User: The target is the Abi-like protein from Pedobacter nyackensis.

Target sequence: MCFELLTIGEMSHLYRGLKNNSDKKRIADFFELHPTVFTSWLHTLTYVRNICAHHSRLWNRDLAIEPELLIKPKGNWITTRYENNKRVFYFLCVLRYLLNRANPNNTMQTKIENLFLKYPTIPIKFLGIPSDGNGNLLNWKLEKIWQ

Starting antibody Fv, with heavy (H:) and light (L:) chains each numbered sequentially: VH: QVQLVQSGAEVKKPGSSVKVSCKASGYDILQSKMHWVRQAPGQGLEWIGYILPYNGDAEYNQKFKDKATITADESTNTAYMELSSLRSEDTAVYYCARNGPGLDYWGQGTLVTVSS VL: DIQMTQSPSTLSASVGDRVTITCSASSSVEVVHWYQQKPGKAPKLLIYTNSYLKSGVPARFSGSGSGTEFTLTISSLQPDDFATYYCHQNDSSPYTFGQGTKVEVK

Here is the predicted structure of the unmutated complex.
């Protein structure tokens, strides 16, 4: 996961340096995103990378740099409308969407599962996974973006 | 290209209200928060509040909670701020600004003058 | 409420000078943004998230800091840089601005 963040962080730096809006649009189109959404998502990736580099807590908190909402997804996405883009679970969906274009064979779902097997005392709900009105967590692994 | 265009200057009498518009182009306002910021003559910047148009989530600076009402219209890609019970101290330039990395795009500002 | 206090409030400088503006937060914040404003114009984002330059901002601008202390530096002041500068925290509501620093011709 951290290596994937470093690669996308380098892409964020390059994308922000582009002067030509046509080039920005072409790159965002590769990821099937509007340029404003792509810019926002790259910025959140850089922010999260810096949290990880400083060994700071990422889960069970609101992010200071929240990613923009993907309203009309062109690729696989969350089928339930998710209103809490301040929590790390939404960010993980953002990262998976980008990685599915950059590395379709990514193992991000397995890495997340193995993390909670390794640390069983940390509740997965602290990622901010949505729940239904009865307190049942969304089965995130059944969402299209995670399959 | 992202652009925010605000409605024109207003001259209002005390006790009246005003509704300022902020029309977005180049992106969908549902994607991010829209902030409102004011600047009284000769003064600094002061945050009023925001709306996330996607779900209507709004947050206000406590100072303005009884003064300002922030709304959005998805169908016209436009955010609005209404100021009620205007007083002379409400005379200021009012800006809309979208929440990207920072407040990365600003409207041109709308001068609201409240005078007898 | 997190108070953002800028220093100095007014700064007289000449073209070519190194200019440093500081912003002190009353409690720790993760993220500070910096804006430039010229008379009669809307503010313009210069630096976001402490140290990243907005696209199109000259490299003579830089930002640094963490915790409660943040700085904006102009390495060699140019005529276009005479303006008012604001810091802004977006961590805790209300999302407060510094009072501003006016950089004017000496």
């Amino acid at each position: 996961m951290c290596f994937e963040l470093l690669t996308i962080g380098e892409m964020s730096h390059l994308y922000r340096g582009l002067k030509n809006n046509s080039d920005k649009k072409r790159i965002a189109d590769f990821f099937e995103l509007h340029p404003t959404v792509f810019t926002s998502w790259l910025h959140t990736l850089t922010y999260v990378r810096n949290i990880c580099a400083h060994h700071s807590r990422l889960w069970n908190r609101d992010l200071a740099i929240e990613p923009e909402l993907l309203i009309k997804p062109k690729g696989n996405w969350i089928t339930t409308r998710y209103e809490n883009n301040k929590r790390v679970f939404y960010f993980l969906c953002v990262l998976r969407y980008l990685l599915n274009r950059a590395n379709p064979n990514n193992t991000m779902q397995t890495k997340i599962e193995n993390l909670f097997l390794k640390y069983p005392t940390i509740p997965i709900k602290f990622l901010g996974i949505p729940s239904d009105g009865n307190g049942n967590l969304l089965n995130w692994k059944l969402e299209k973006i995670w399959q | 290209q992202v652009q925010l265009v605000q409605s024109g200057a207003e001259v209002k009498k005390p006790g009246s209200s005003v509704k300022v518009s902020c029309k977005a182009s180049g992106y969908d306002i549902l994607q991010s928060k829209m902030h409102w910021v004011r600047q009284a003559p000769g003064q600094g910047l002061e945050w009023i509040g925001y709306i996330l148009p996607y779900n209507g989530d709004a947050e206000y600076n406590q100072k303005f909670k009884d003064k300002a009402t922030i709304t959005a219209d998805e169908s016209t890609n436009t955010a609005y701020m209404e100021l009620s019970s205007l007083r002379s101290e409400d005379t200021a330039v009012y800006y809309c600004a979208r929440n990207g990395p920072g407040l990365d795009y600003w409207g041109q500002g709308t001068l609201v003058t409240v005078s007898s | 409420d997190i108070q953002m206090t800028q220093s100095p409030s007014t700064l007289s400088a000449s073209v070519g000078d190194r200019v440093t503006i500081t912003c002190s937060a009353s409690s720790s914040v993760e993220v500070v943004h910096w804006y430039q404003q010229k008379p009669g114009k809307a503010p313009k984002l210069l630096i976001y998230t402490n140290s990243y330059l907005k696209s199109g901002v000259p490299a003579r601008f830089s930002g640094s800091g963490s915790g409660t202390e943040f700085t904006l530096t102009i390495s060699s002041l140019q005529p276009d840089d005479f303006a008012t500068y604001y810091c802004h925290q977006n961590d805790s509501s209300p999302y407060t601005f510094g009072q501003g620093t006016k950089v004017e011709v000496k």

All structures and effects discussed here are model predictions, untested by experiment.

What does H:K33I do? This CDR-H1 lysine lies against target E66 and forms a salt bridge with it.

Model: The variant is inferior by the score, and the parent sequence stays. The isoleucine cannot be placed with confidence, so its contacts are unknown. Losing the positive partner for E66 is the likely cost.

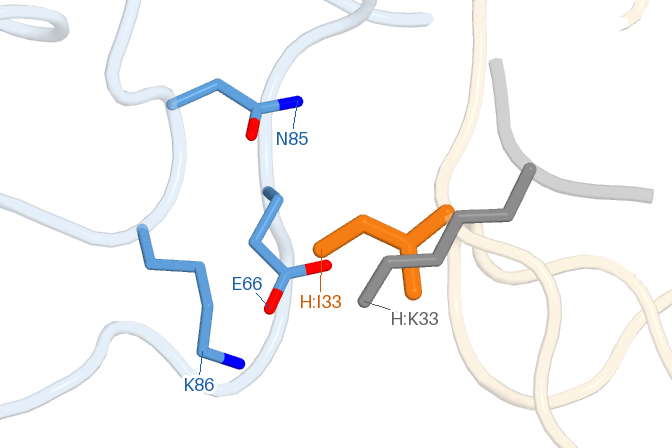
H:K33I is shown with target E66, N85 and K86, the old side chain in gray, the new one in orange and target residues in blue. These views use one predicted model apiece and draw its polar contacts as dashes; the text goes by what most predictions agree on, which may be fewer bonds.

User: What about L:D91Q in CDR-L3, where the aspartate only grazes target A64?

Model: Predicted binding is improved, and L:Q91 joins the parent sequence. The glutamine rests against A64, while H:N99 gains a hydrogen bond to target E66. A longer, neutral side chain probably reaches the alanine more easily and avoids bringing negative charge to an acidic loop.

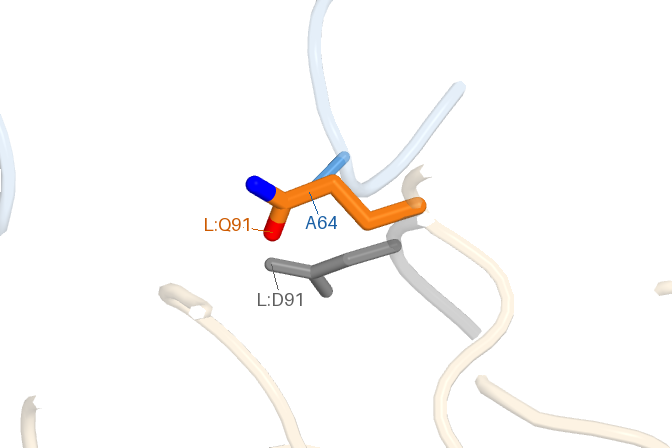
L:D91Q is shown beside target A64.

User: L:T49 in CDR-L2 both hydrogen bonds to target H43 and sits against it. How does L:T49S fare?

Model: It is inferior by the score and is dropped. Serine keeps the hydrogen bond but loses the packing, which suggests that threonine's methyl group matters. Elsewhere, L:V31 loses contact with target Y47 as L:E30 settles against it.

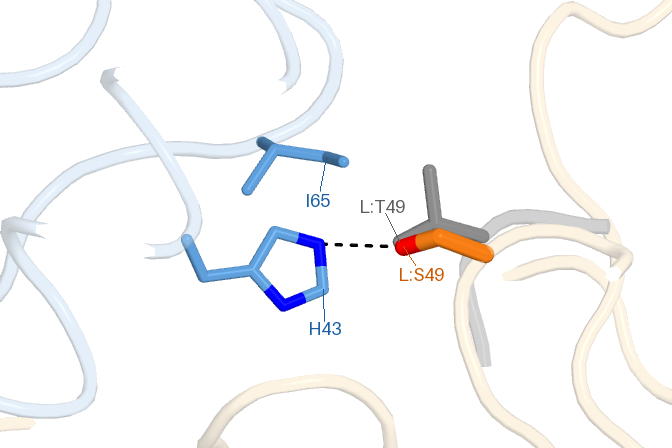
L:T49S is shown with target H43 and I65.

User: And L:E30N? This CDR-L1 glutamate makes a hydrogen bond to target Y47 and a salt bridge to target R61.

Model: Predicted binding is sharply reduced, so glutamate stays. The model gives no reliable placement for the asparagine. Being neutral, it cannot form the salt bridge, which plausibly accounts for the loss.

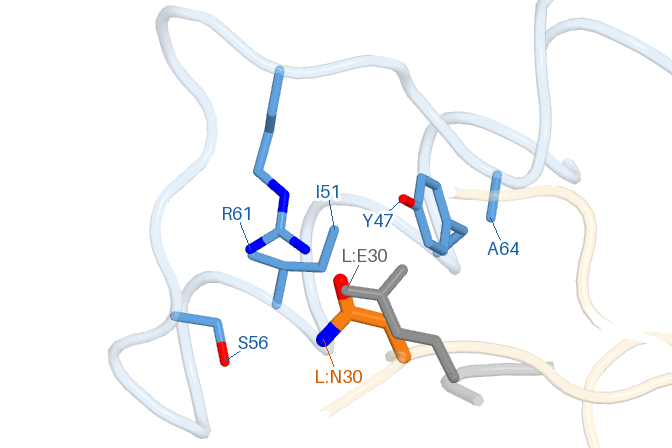
L:E30N is shown among target Y47, I51, S56, R61 and A64.

User: H:R98 in CDR-H3 forms a salt bridge with target E68. What happens with H:R98E?

Model: By the score, this variant is far inferior, and the arginine is retained. Where the glutamate would sit is uncertain, but reversing the charge probably turns attraction to E68 into repulsion.

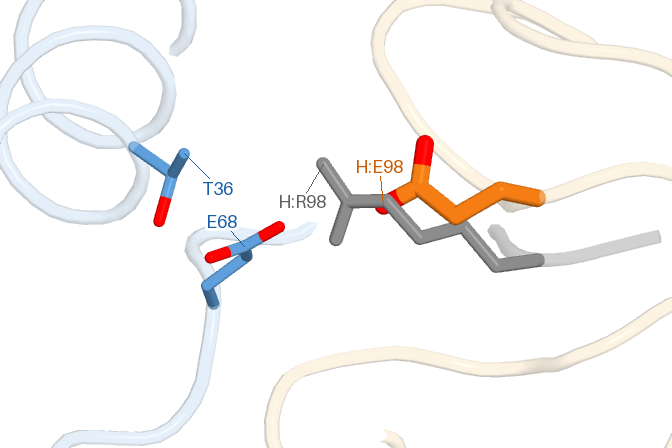
H:R98E is shown with target T36 and E68.

User: What about L:Y52F in CDR-L2? The tyrosine leans on target H43 and T46.

Model: Predicted binding is essentially unchanged, and the parent sequence keeps tyrosine. Phenylalanine makes the same contacts, and L:E30 picks up a contact with target A64. The ring seems to serve this helix surface without needing the hydroxyl.

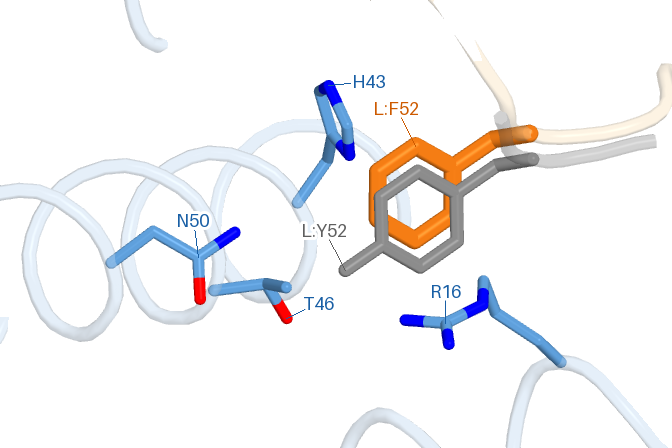
L:Y52F is shown with target R16, H43, T46 and N50.

User: The CDR-H3 proline H:P101 rests against target H43. How does H:P101T compare?

Model: It is superior by the score and becomes the parent sequence. Threonine still contacts H43. Elsewhere, the H:G26 backbone gains a hydrogen bond to target H34 and L:E30 meets target A64, although H:D104 comes close to the like-charged target E68. Removing proline's backbone constraint may let the loop and its neighbors settle differently.

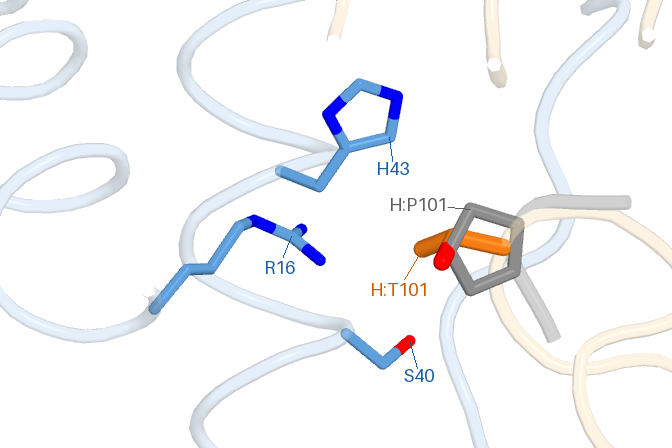
H:P101T is shown with target R16, S40 and H43.

User: With that threonine against target H43, what does H:T101L do?

Model: Predicted binding stays about the same, so threonine remains. Leucine also lies against H43. Since a small polar residue and a larger nonpolar one perform alike, the earlier gain may owe more to removing proline than to a particular side chain.

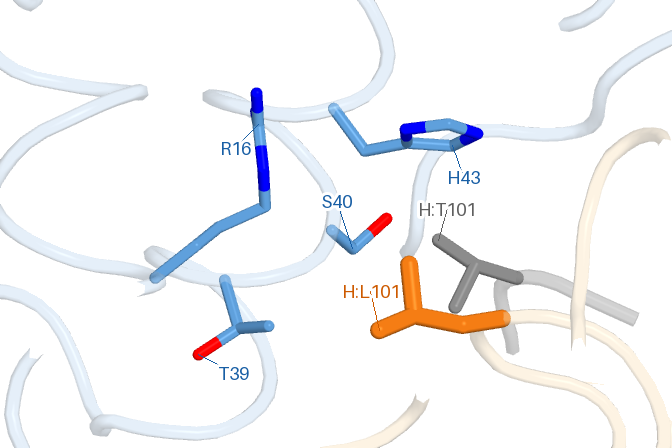
H:T101L is shown with target R16, T39, S40 and H43.

User: H:Y54 in CDR-H2 nestles against target L69, I71 and R81, and makes hydrogen bonds with R81 involving the backbone. What about H:Y54S?

Model: The variant is roughly level by the score and is not adopted. Serine only brushes L69 and I71, the R81 interactions disappear, and H:L52 loses contact with L69. The contacts do not explain why so much can go at so little predicted cost.

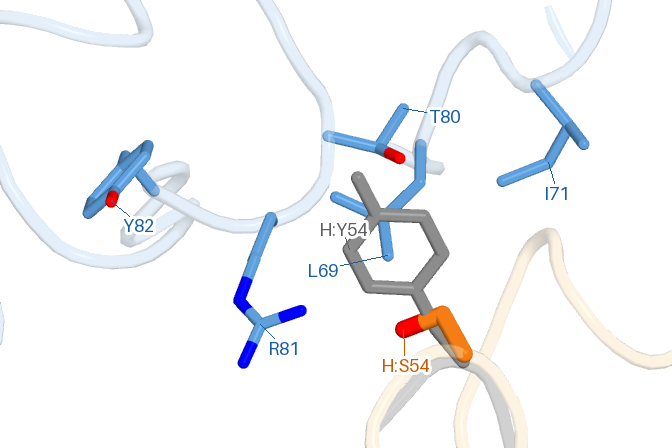
H:Y54S is shown with target L69, I71, T80, R81 and Y82.

User: And L:V32L in CDR-L1? The valine has no consistent contact with the target.

Model: Predicted binding is effectively unchanged, leaving valine in place. Leucine makes no lasting contact either, although H:L52 again slips away from target L69. This position probably lies too far from the target for a conservative substitution to matter.

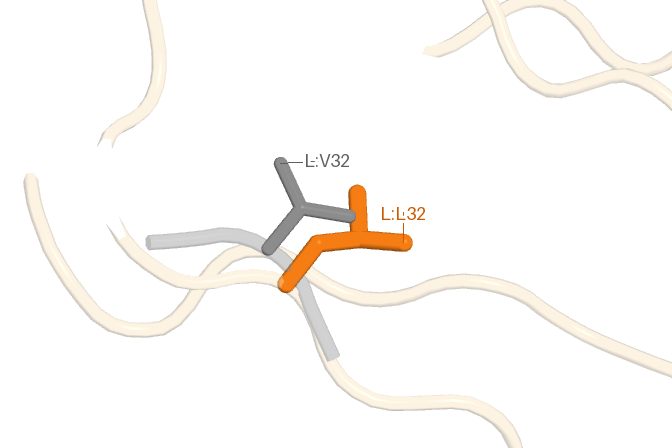
L:V32L is shown with no target residue near enough to draw.

User: H:L30 in CDR-H1 sits against target I71. What is the effect of H:L30T?

Model: Predicted binding is reduced, and the parent sequence keeps leucine. Threonine only skims target L69 and I71. A shorter, more polar side chain probably covers this hydrophobic patch less well.

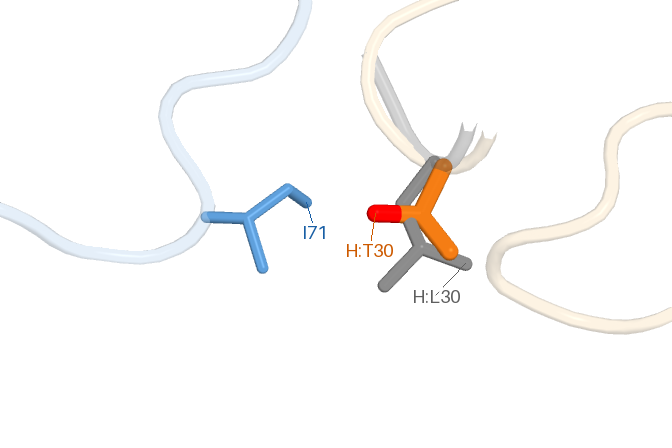
H:L30T is shown beside target I71.

User: How about H:Y27F, also in CDR-H1? The tyrosine makes only glancing contact with target T36.

Model: The score marks it as inferior, so tyrosine stays. Phenylalanine touches T36 just as lightly, and H:D104 moves away from target E68, which should if anything ease repulsion. These contacts leave the result unexplained.

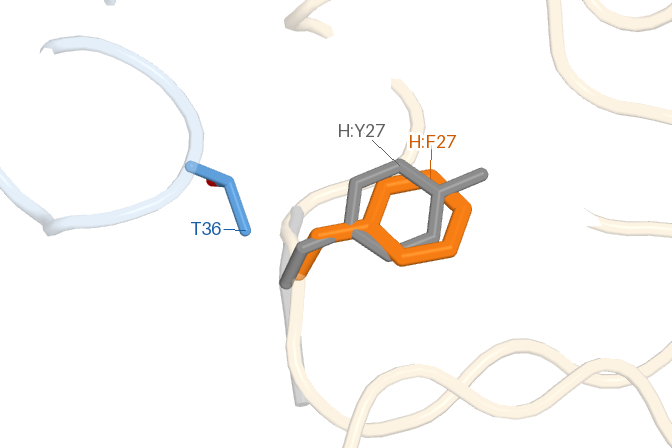
H:Y27F is shown beside target T36.

User: What does L:Y52F do in the present parent sequence? The tyrosine now hydrogen bonds to target N50 as well as lying against target H43 and T46.

Model: Again predicted binding is about unchanged, and the substitution is not kept. Phenylalanine preserves the H43 and T46 contacts but loses the bond to N50. That bond apparently adds little, perhaps because water can satisfy the same groups.

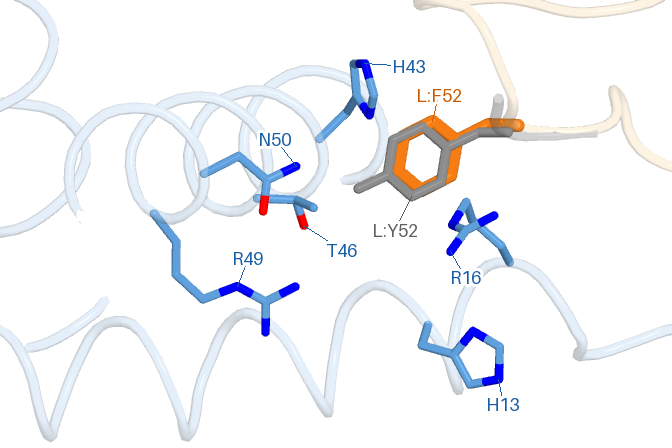
L:Y52F is shown with target H13, R16, H43, T46, R49 and N50.

User: And L:E30Y? The glutamate currently has its hydrogen bond to target Y47, its salt bridge to R61 and a contact with A64.

Model: This variant is far inferior by the score and is discarded. Tyrosine lies along R61 and hydrogen bonds to it, but the salt bridge and the Y47 and A64 contacts are gone. Both neutral replacements, the small asparagine and the bulky tyrosine, fare much worse than glutamate, pointing to a need for negative charge here.

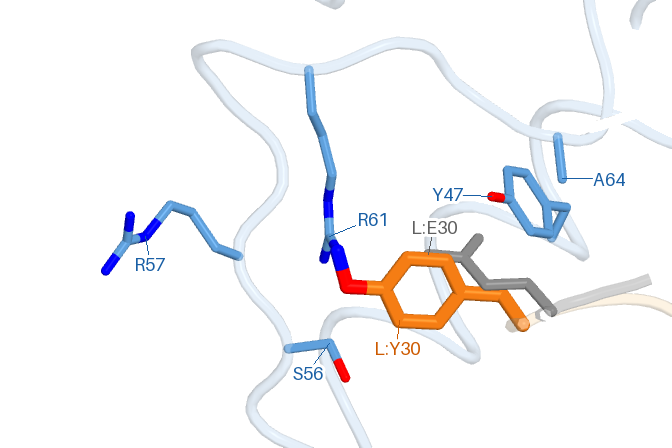
L:E30Y is shown with target Y47, S56, R57, R61 and A64.

User: H:S32 in CDR-H1 just brushes target E68. What happens with H:S32N?

Model: Predicted binding is improved, and the substitution is carried forward. Asparagine hydrogen bonds to E68, probably because its amide reaches farther than serine's hydroxyl. H:Q31 and H:N55 gain hydrogen bonds to the backbones of target L69 and R81, respectively, and L:E30 settles against Y47. In exchange, the bonds from H:G26 to H34 and H:Q31 to T36 are lost, along with the contact between H:L30 and I71. The benefit may therefore reflect a wider shift as well as the new bond.

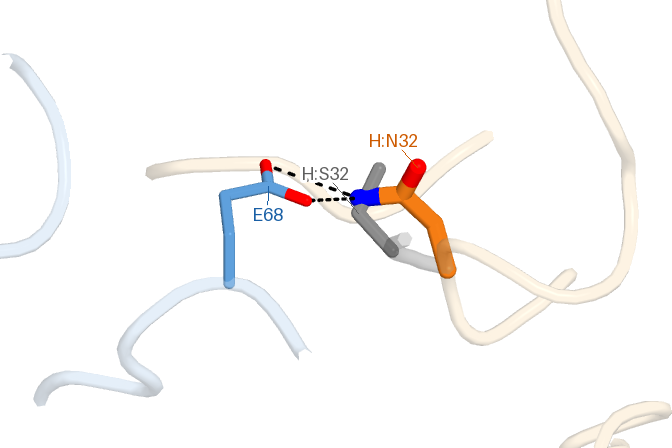
H:S32N is shown beside target E68.

User: Which design is best overall?

Model: The one combining L:D91Q, H:P101T and H:S32N. It is far superior to the starting design by the score, although its predicted interface is only moderately confident.

Final sequence: VH: QVQLVQSGAEVKKPGSSVKVSCKASGYDILQNKMHWVRQAPGQGLEWIGYILPYNGDAEYNQKFKDKATITADESTNTAYMELSSLRSEDTAVYYCARNGTGLDYWGQGTLVTVSS VL: DIQMTQSPSTLSASVGDRVTITCSASSSVEVVHWYQQKPGKAPKLLIYTNSYLKSGVPARFSGSGSGTEFTLTISSLQPDDFATYYCHQNQSSPYTFGQGTKVEVK

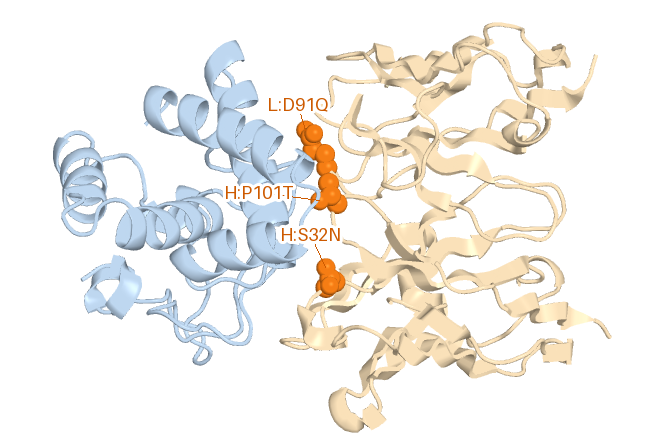
The final complex is shown with the target in pale blue, the binder in pale orange and the side chains that differ from the start as orange spheres.

User: What does this target want from a binder?

Model: The predictions favor matched charges: glutamate at L:30 for target R61 and Y47, lysine at H:33 for target E66, and arginine at H:98, whose salt bridge to E68 appears in an earlier model though not in the final one. They also favor neutral amides along that loop, with H:N32 bonding to E68 and L:Q91 resting against A64.

At target H43, the preference is for threonine at L:49, supplying both a hydrogen bond and packing. Either tyrosine or phenylalanine serves at L:52, and either threonine or leucine at H:101. Leucine at H:30 and tyrosine at H:27 are worth retaining, though the final contacts do not show why. H:54 tolerates serine despite its tyrosine's broad contact, and L:32 tolerates leucine.

The predictions argue against neutralizing L:E30 or H:K33, reversing the charge of H:R98, trimming L:T49 or H:L30, and restoring proline at H:101.